The target is a glyoxalase/fosfomycin resistance/dioxygenase domain-containing protein from Micrococcales. Its site is a stretch of β-sheet and the surrounding loops, rich in methionines and aromatic residues. The binder is a 75-residue minibinder with three strands and a helix. Every structure and binding effect here is computed, not measured.

Target sequence: MGFKVAPYISFRDNAAAALEFYQSVLGGSLNIMKMGDMPHPGLAEEDHAKVMHGQLDLESGFVLMASDTPSSMEYDGGQRVTVTLFGDDPDELAGLFEKLAEGGNVVEPYAQAPWGDHFGMLTDRFEVFWMLNASSGQQPAA

Starting binder: GRPRREDFRLQPFPRRYRDKAGRRRAFVHVVMRDLRTGKLEILAVVDEVIRGSVRPIISRAVGEARAELDRLLAQ

In silico complex, binder last:
Amino acid sequence: MGFKVAPYISFRDNAAAALEFYQSVLGGSLNIMKMGDMPHPGLAEEDHAKVMHGQLDLESGFVLMASDTPSSMEYDGGQRVTVTLFGDDPDELAGLFEKLAEGGNVVEPYAQAPWGDHFGMLTDRFEVFWMLNASSGQQPAA
Amino acid sequence: GRPRREDFRLQPFPRRYRDKAGRRRAFVHVVMRDLRTGKLEILAVVDEVIRGSVRPIISRAVGEARAELDRLLAQ
């Protein structure tokens, strides 16, 4: 089983409009889940219509993800994009993480986490943010 | 057949940020993906102060999502 590469794009408050536009250009299936659909303590009323997770899936296998920014969070356009690698082979992703991290900064070391996945975060030598997740299929009991 | 836990993936999406008081926080939502249908659903959201590493915060969010998945599967 290989892996997928997908951008994860942060918006201040217009992710839905952006994703609809991208769908109009690229096609695909669009799924938008709003912050108000899964409210949590501290969610401001103004944030209920914001996108918690939006995802465009093309028939080619291309995936694009986006979210809006809660009002409690500073929106920094310089950290707008994270490139996400996800798959089921933790050793393959370990090799990729090591190479991507050369000359960059490890934010969270790639390792098996308490929830079972192998997970890591880095900023590469070109200041691009990366997140790698190798799914284990199950999380360990707490 | 009846859906089983292995038919789903739980994937966390952490965002690190500074709140208006300057504290480092992590906002984490967890997406369930049904491998049989491609359906997506958010099963947990947490937002907590980072004390060292984001990993404990992510672990709590995934734990909440797993509990919700188990509840849905029991229906």
């Amino acid at each position: 089983m290989g892996f997928k590469v997908a951008p994860y794009i942060s918006f201040r408050d217009n992710a839905a409009a952006a994703l609809e536009f991208y769908q109009s250009v690229l096609g695909g299936s669009l799924n938008i889940m709003k912050m108000g659909d899964m409210p949590h303590p501290g969610l401001a009323e103004e944030d209920h219509a914001k996108v918690m997770h939006g995802q465009l899936d093309l028939e080619s296998g291309f995936v694009l993800m986006a979210s809006d920014t809660p009002s409690s969070m500073e929106y920094d356009g310089g950290q707008r994009v994270t490139v996400t690698l996800f798959g089921d082979d933790p050793d393959e992703l370990a090799g990729l993480f090591e190479k991507l991290a050369e000359g960059g900064n490890v934010v969270e070391p790639y390792a098996q986490a308490p929830w079972g996945d192998h997970f890591g975060m880095l900023t590469d030598r070109f200041e691009v943010f990366w997140m790698l997740n190798a799914s284990s299929g199950q999380q360990p009991a707490a | 057949g009846r859906p089983r836990r292995e038919d789903f993936r739980l994937q966390p999406f952490p965002r690190r940020y500074r709140d208006k008081a300057g504290r480092r926080r992590a906002f984490v939502h967890v997406v369930m993906r049904d491998l049989r249908t491609g359906k997506l659903e958010i099963l947990a959201v947490v937002d907590e102060v980072i004390r060292g590493s984001v990993r404990p915060i992510i672990s709590r969010a995934v734990g909440e999502a797993r509990a919700e998945l188990d509840r849905l599967l029991a229906q």

Edits always refer to the binder. Each design is made from, and compared with, the best so far, called the reference, which is initially the starting binder.

## Design 1

Can the P14F/E41W/A44F/G63Q variant out-bind the reference? No, it is predicted to fall short.

On strand 1, binder Pro14 lies against target Phe119 and Met131, whereas phenylalanine reaches Phe119 and Met121. Positions 41 and 44 only graze the target before and after, and 63 makes no lasting contact. Binder Ile42 also loses target His53. The bulkier side chains gain little, though none can be blamed alone.

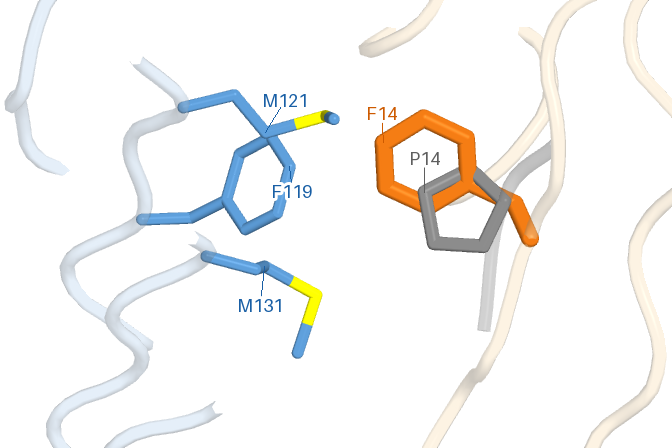
P14F beside target Phe119, Met121 and Met131, with the old side chain gray, the new one orange and target residues blue. Each close-up shows one of several predicted models, with close polar atoms joined by dashes; the text follows the consensus of the predictions, so the two can differ.

## Design 2

Is this binder improved by R9G/R18F/L40Q/I42V? It appears not; predicted binding hardly changes.

Glycine removes binder Arg9's salt bridge to target Asp88 and hydrogen bond to Ser135, while position 18 gives up a faint contact. On strand 3, Gln40 only brushes the site where leucine rested on target Asn31, Met33 and Gln55. Val42 keeps target Met33 and Met52 but loses Met38 and His53. The lost contacts may be dispensable, or offset as binder Phe13 gains target Phe86.

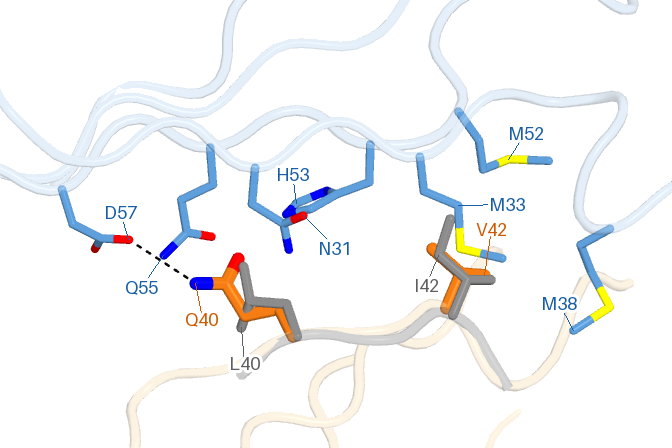
I42V and L40Q near target Asn31, Met33, Met52 and Gln55.

## Design 3

True or false: with V54A, the binder no longer binds as well as the reference. False; it is predicted to bind better.

Binder residue 54, at the start of the helix, hydrogen-bonds to target Glu108 through its backbone. Alanine keeps that bond and sheds valine's packing against the glutamate, while binder Arg15 gains target Met73. These small shifts do not clearly explain the gain. This design becomes the reference.

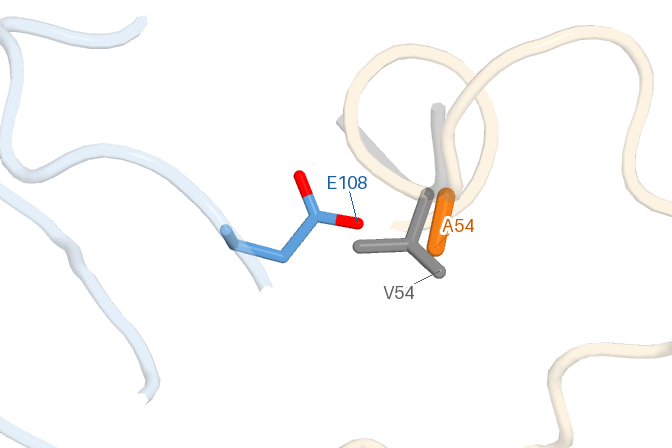
V54A beside target Glu108.

## Design 4

Can I42S/I58V out-bind the reference? No, its modelled binding is weaker.

Binder Ile42 nestles among target Met33, Met38, Met52 and His53, where a small, polar serine makes only glancing contact. In the helix, shortening Ile58 to valine loosens its hold on target Trp115. Both edits withdraw nonpolar surface from nonpolar partners, a likely reason for the loss.

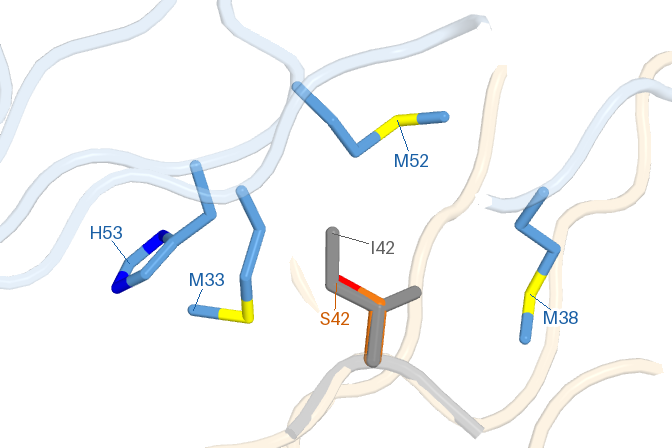
I42S among target Met33, Met38, Met52 and His53.

## Design 5

Is the binder improved by L40M/I58V? It appears not; predicted binding worsens.

Binder Met40 keeps leucine's contacts with target Asn31 and Gln55 and adds Met33. Val58 rests on target Phe119 instead of Trp115. Both designs with I58V weaken that tryptophan contact and fare worse, suggesting that the longer isoleucine matters, although the edit is never tested alone.

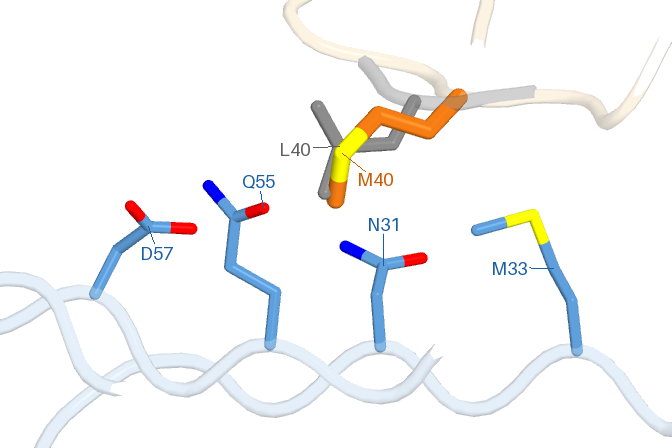
L40M near target Asn31, Met33, Gln55 and Asp57.

## Design 6

True or false: with P12L/R15Q/F27W/R55V, the binder no longer matches the reference. True, it is expected to bind less well.

Binder Arg15 hydrogen-bonds to target Ser67, Thr69 and the Asp68 backbone and leans on Met73; the shorter glutamine keeps only the Ser67 bond. On strand 2, Trp27 retains phenylalanine's other partners but loses target His40. Leu12 preserves proline's contacts, and Val55 trades backbone bonds with target Pro109 and Phe119 for packing on Pro114 and Trp115. The thinned network at position 15 is a plausible cause.

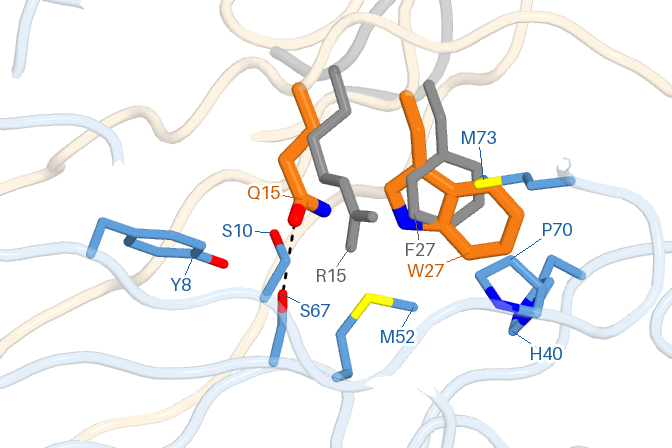
F27W and R15Q near target His40, Met52, Ser67, Pro70 and Met73.

## Design 7

Can F27T/L40D out-bind the reference? No, it falls far short in the prediction.

Binder Phe27 sits among target His40, Met52, Pro70 and Met73, and threonine is too small to do more than skim His40 and Met73. Asp40 trades target Asn31 and Gln55 for Met33 and brings a negative charge close to target Asp57. Lost aromatic packing and charge repulsion could both contribute.

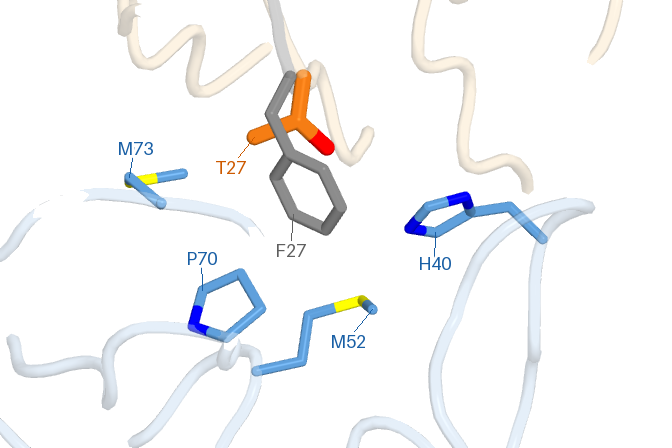
F27T among target His40, Met52, Pro70 and Met73.

## Design 8

Is the binder improved by R16L/R55L? It appears so; predicted binding strengthens.

On strand 1, Leu16 settles against target Met121, where arginine touched Val107. In the helix, Leu55 gives up arginine's hydrogen bonds to the backbone of target Pro109 and Phe119 and lies against Pro114 and Trp115. Binder Ser53 also gains a bond to target Glu108. Leucine plausibly suits these nonpolar patches because it covers them without burying a charge. Both edits enter the reference.

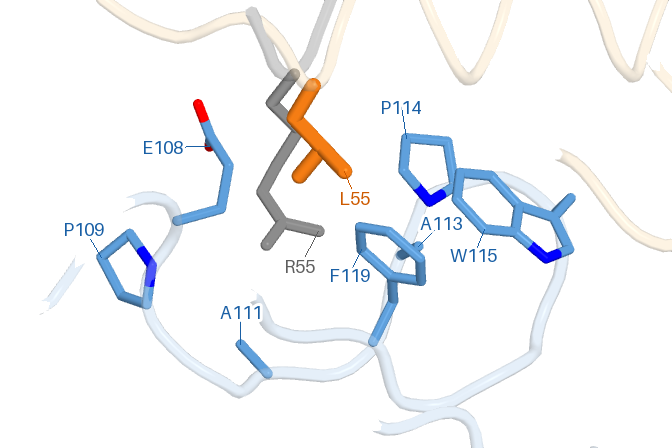
R55L near target Pro109, Pro114, Trp115 and Phe119.

## Design 9

True or false: with P14M, the binder no longer binds as well as the reference. True, the prediction is weaker binding.

Methionine touches the same target residues as proline, Phe119 and Met121, but binder Pro12 loses target Trp115. Proline's ring restrains the backbone and may hold this part of strand 1 in position, which would also fit the result with phenylalanine in design 1.

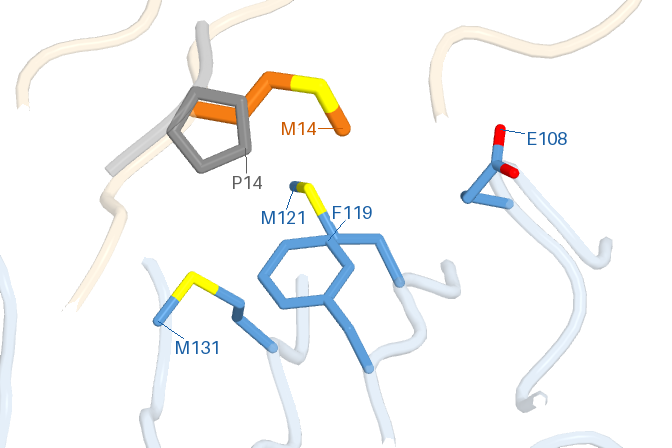
P14M beside target Phe119, Met121 and Met131.

## Design 10

Can Q11R/H29F/V45A/L55R out-bind the reference? No, it is computed to bind less well.

Binder Arg11 keeps target Phe86 but loses glutamine's hydrogen bond to Asn133. Phe29 packs where histidine did, yet its ring cannot hydrogen-bond to target His53. Ala45 no longer reaches target His40, and Arg55 regains its backbone bonds at the expense of Pro114 and Trp115. Any of these losses could matter.

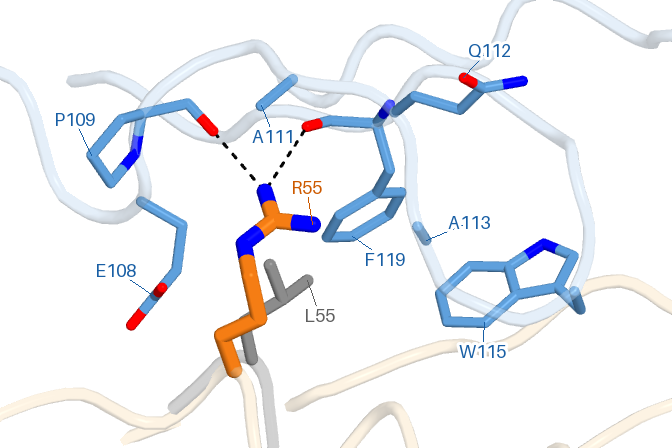
L55R near target Pro109, Trp115 and Phe119.

## Design 11

Is the binder improved by R15N/V45P? It appears not; predicted binding worsens sharply.

Binder Asn15 still touches target Met73 but loses arginine's hydrogen bonds to Ser10, Thr69 and the Asp68 backbone, probably for lack of reach. Pro45 keeps valine's contacts with target His40 and Met52, although proline has no backbone NH and may disturb strand 3.

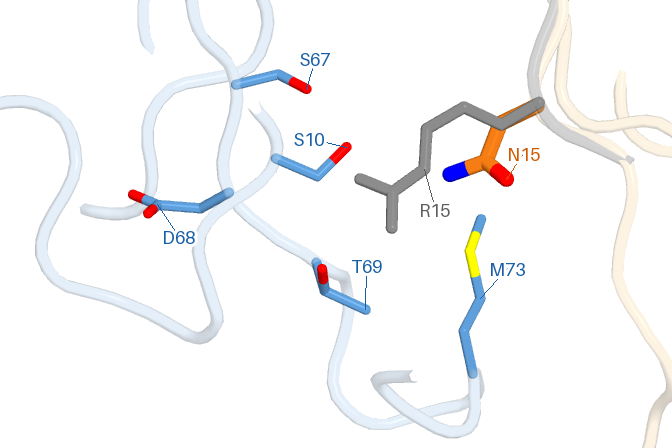
R15N near target Ser10, Asp68, Thr69 and Met73.

## Design 12

True or false: with R9E/I42V/I57V/S59A, the binder no longer binds as well as the reference. False; modelled binding improves.

Binder Glu9 abandons arginine's salt bridge, here with target Asp117, and Val42 again keeps only target Met33 and Met52. Position 57 stays off the interface. Ala59 packs against target Pro114 and Trp115 as serine did, while binder Leu55 exchanges Pro114 for Glu108. Losing a hydroxyl beside two rings may help, but the contacts give no clear explanation. All four edits join the reference.

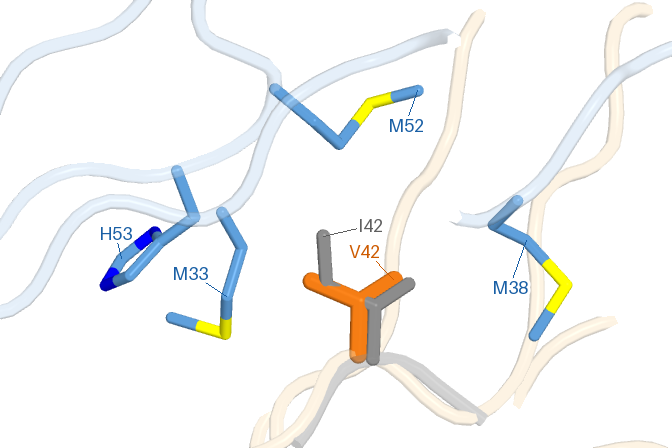
I42V among target Met33, Met38, Met52 and His53.

## Design 13

Can V28T out-bind the reference? No, the prediction is roughly a tie.

Neither valine nor threonine at this strand 2 position makes lasting contact with the target, and their similar branched shapes both suit a strand. Binder Leu55 gains target Phe119 without evident benefit. Val28 stays.

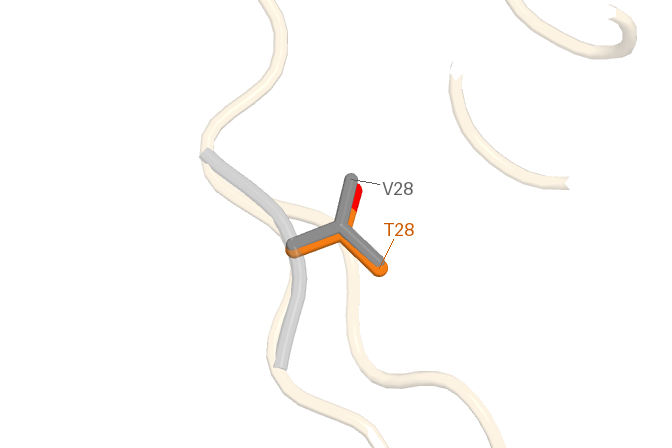
V28T, with no target residue close enough to draw.

## Design 14

Is the binder improved by A54V? It appears not; expected binding stays about the same.

Valine restores packing against target Glu108, and the backbone hydrogen bond persists. Alanine's advantage in design 3 does not reappear, so it may depend on the surrounding sequence. The reference keeps Ala54.

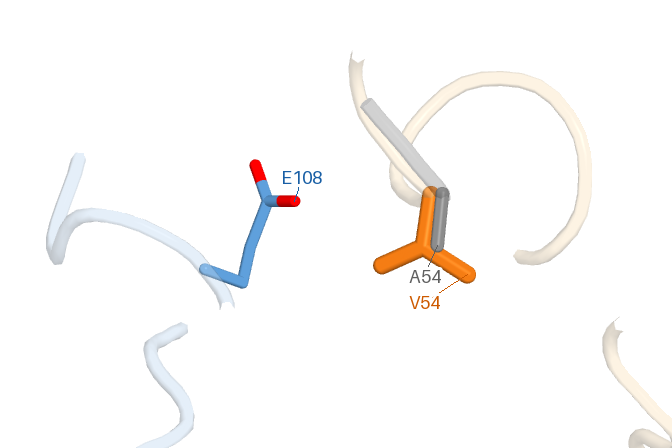
A54V beside target Glu108.

## Design 15

True or false: with F13M/R15Y/V31Q/A54R, the binder no longer matches the reference. True, it is predicted to bind far less well.

The complex cannot be modelled reliably, so the new contacts are unknown. In the reference, binder Phe13 sits among target Tyr8, His53, Met65, Phe86 and Met131, Arg15 bonds to Asp68 and Thr69, Val31 touches His53, and Ala54 bonds to Glu108. Replacing both the aromatic anchor and the arginine may remove too much support.

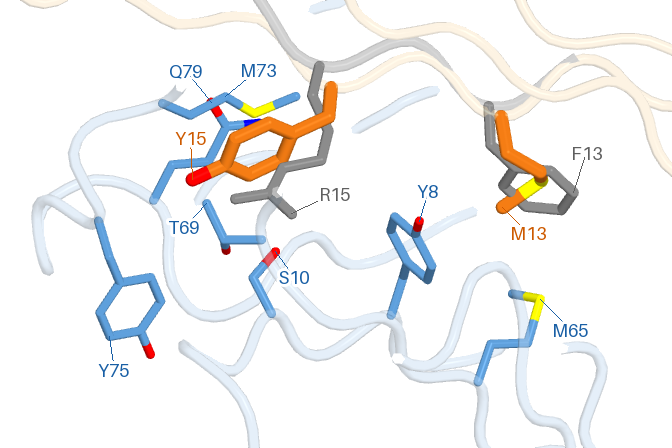
R15Y and F13M near target Tyr8, Met65, Thr69 and Met73.

## Design 16

Can M32A out-bind the reference? No, the two are predicted to be about level.

Binder residue 32, on strand 2, has no lasting target contact as methionine or alanine, so trimming it probably costs the interface little. Met32 stays.

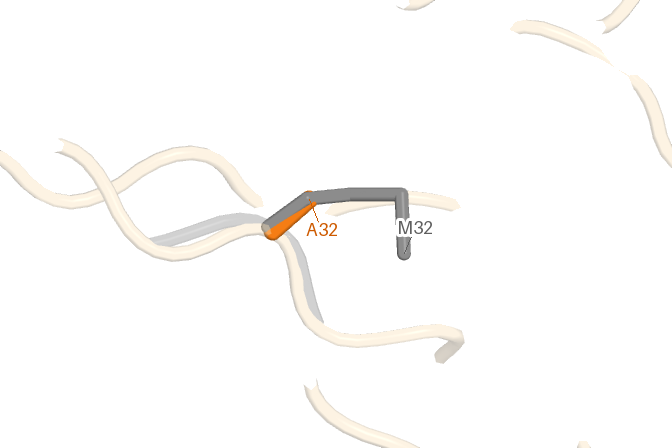
M32A, with no target residue close enough to draw.

## Design 17

Is the binder improved by E6S/L40M/L55Y/A59S? It appears not; computed binding weakens.

Loop position 6 stays clear of the target, and Met40 and Ser59 keep their predecessors' partners. Tyr55 adds packing on target Ala113 and Phe119 and backbone bonds to Pro109 and Phe119, but leaves Trp115. Binder Ile58 also loses Phe119. The larger ring may displace more useful packing than it supplies, though the other edits could share responsibility.

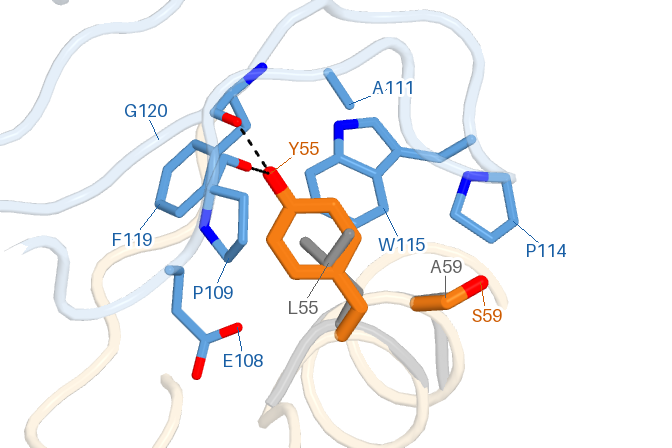
L55Y and A59S near target Glu108, Pro114, Trp115 and Phe119.

## What the target wants

The best design overall is design 12, which carries R9E/R16L/I42V/V54A/R55L/I57V/S59A and is predicted to bind far better than the start, with a confidently modelled interface.

Final binder: GRPRREDFELQPFPRLYRDKAGRRRAFVHVVMRDLRTGKLEVLAVVDEVIRGSALPVIARAVGEARAELDRLLAQ

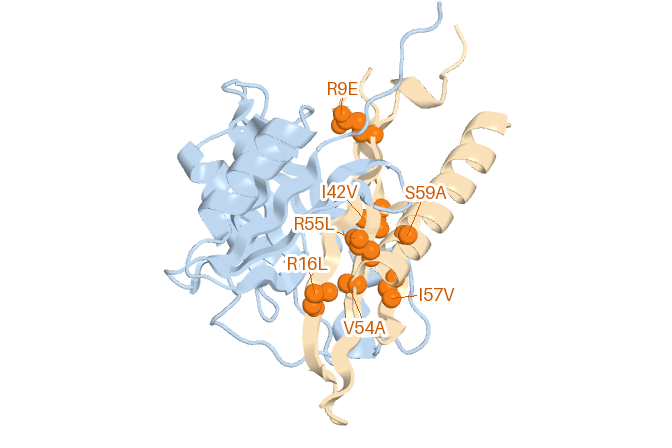
The final complex, with the target pale blue, the binder pale orange and side chains that differ from the start as orange spheres.

On the binder's strands, the predictions favor aromatic Phe13 and Phe27 in the target's methionine-rich patches, rigid Pro14 against Phe119, and Leu16 against Met121. They favor a long hydrogen-bond donor, Arg15, at target Asp68 and Thr69, with Gln11 and His29 bonding to Asn133 and His53. Positions 40, 42 and 45 suit medium-sized nonpolar side chains facing target Met33 and Met52.

In the helix, they favor nonpolar Leu55, Ile58 and Ala59 around target Trp115, with the backbone of residue 54 bonded to Glu108. Position 9's salt bridge seems dispensable, and positions 28 and 32 tolerate the edits tried.

The predictions argue against replacing Pro14 or Arg15, shrinking Phe27 or Ile58, placing an acid near target Asp57, or putting serine at 42 or proline at 45. Most of these preferences are inferred from edits made together, so they are less certain than the case for keeping Pro14.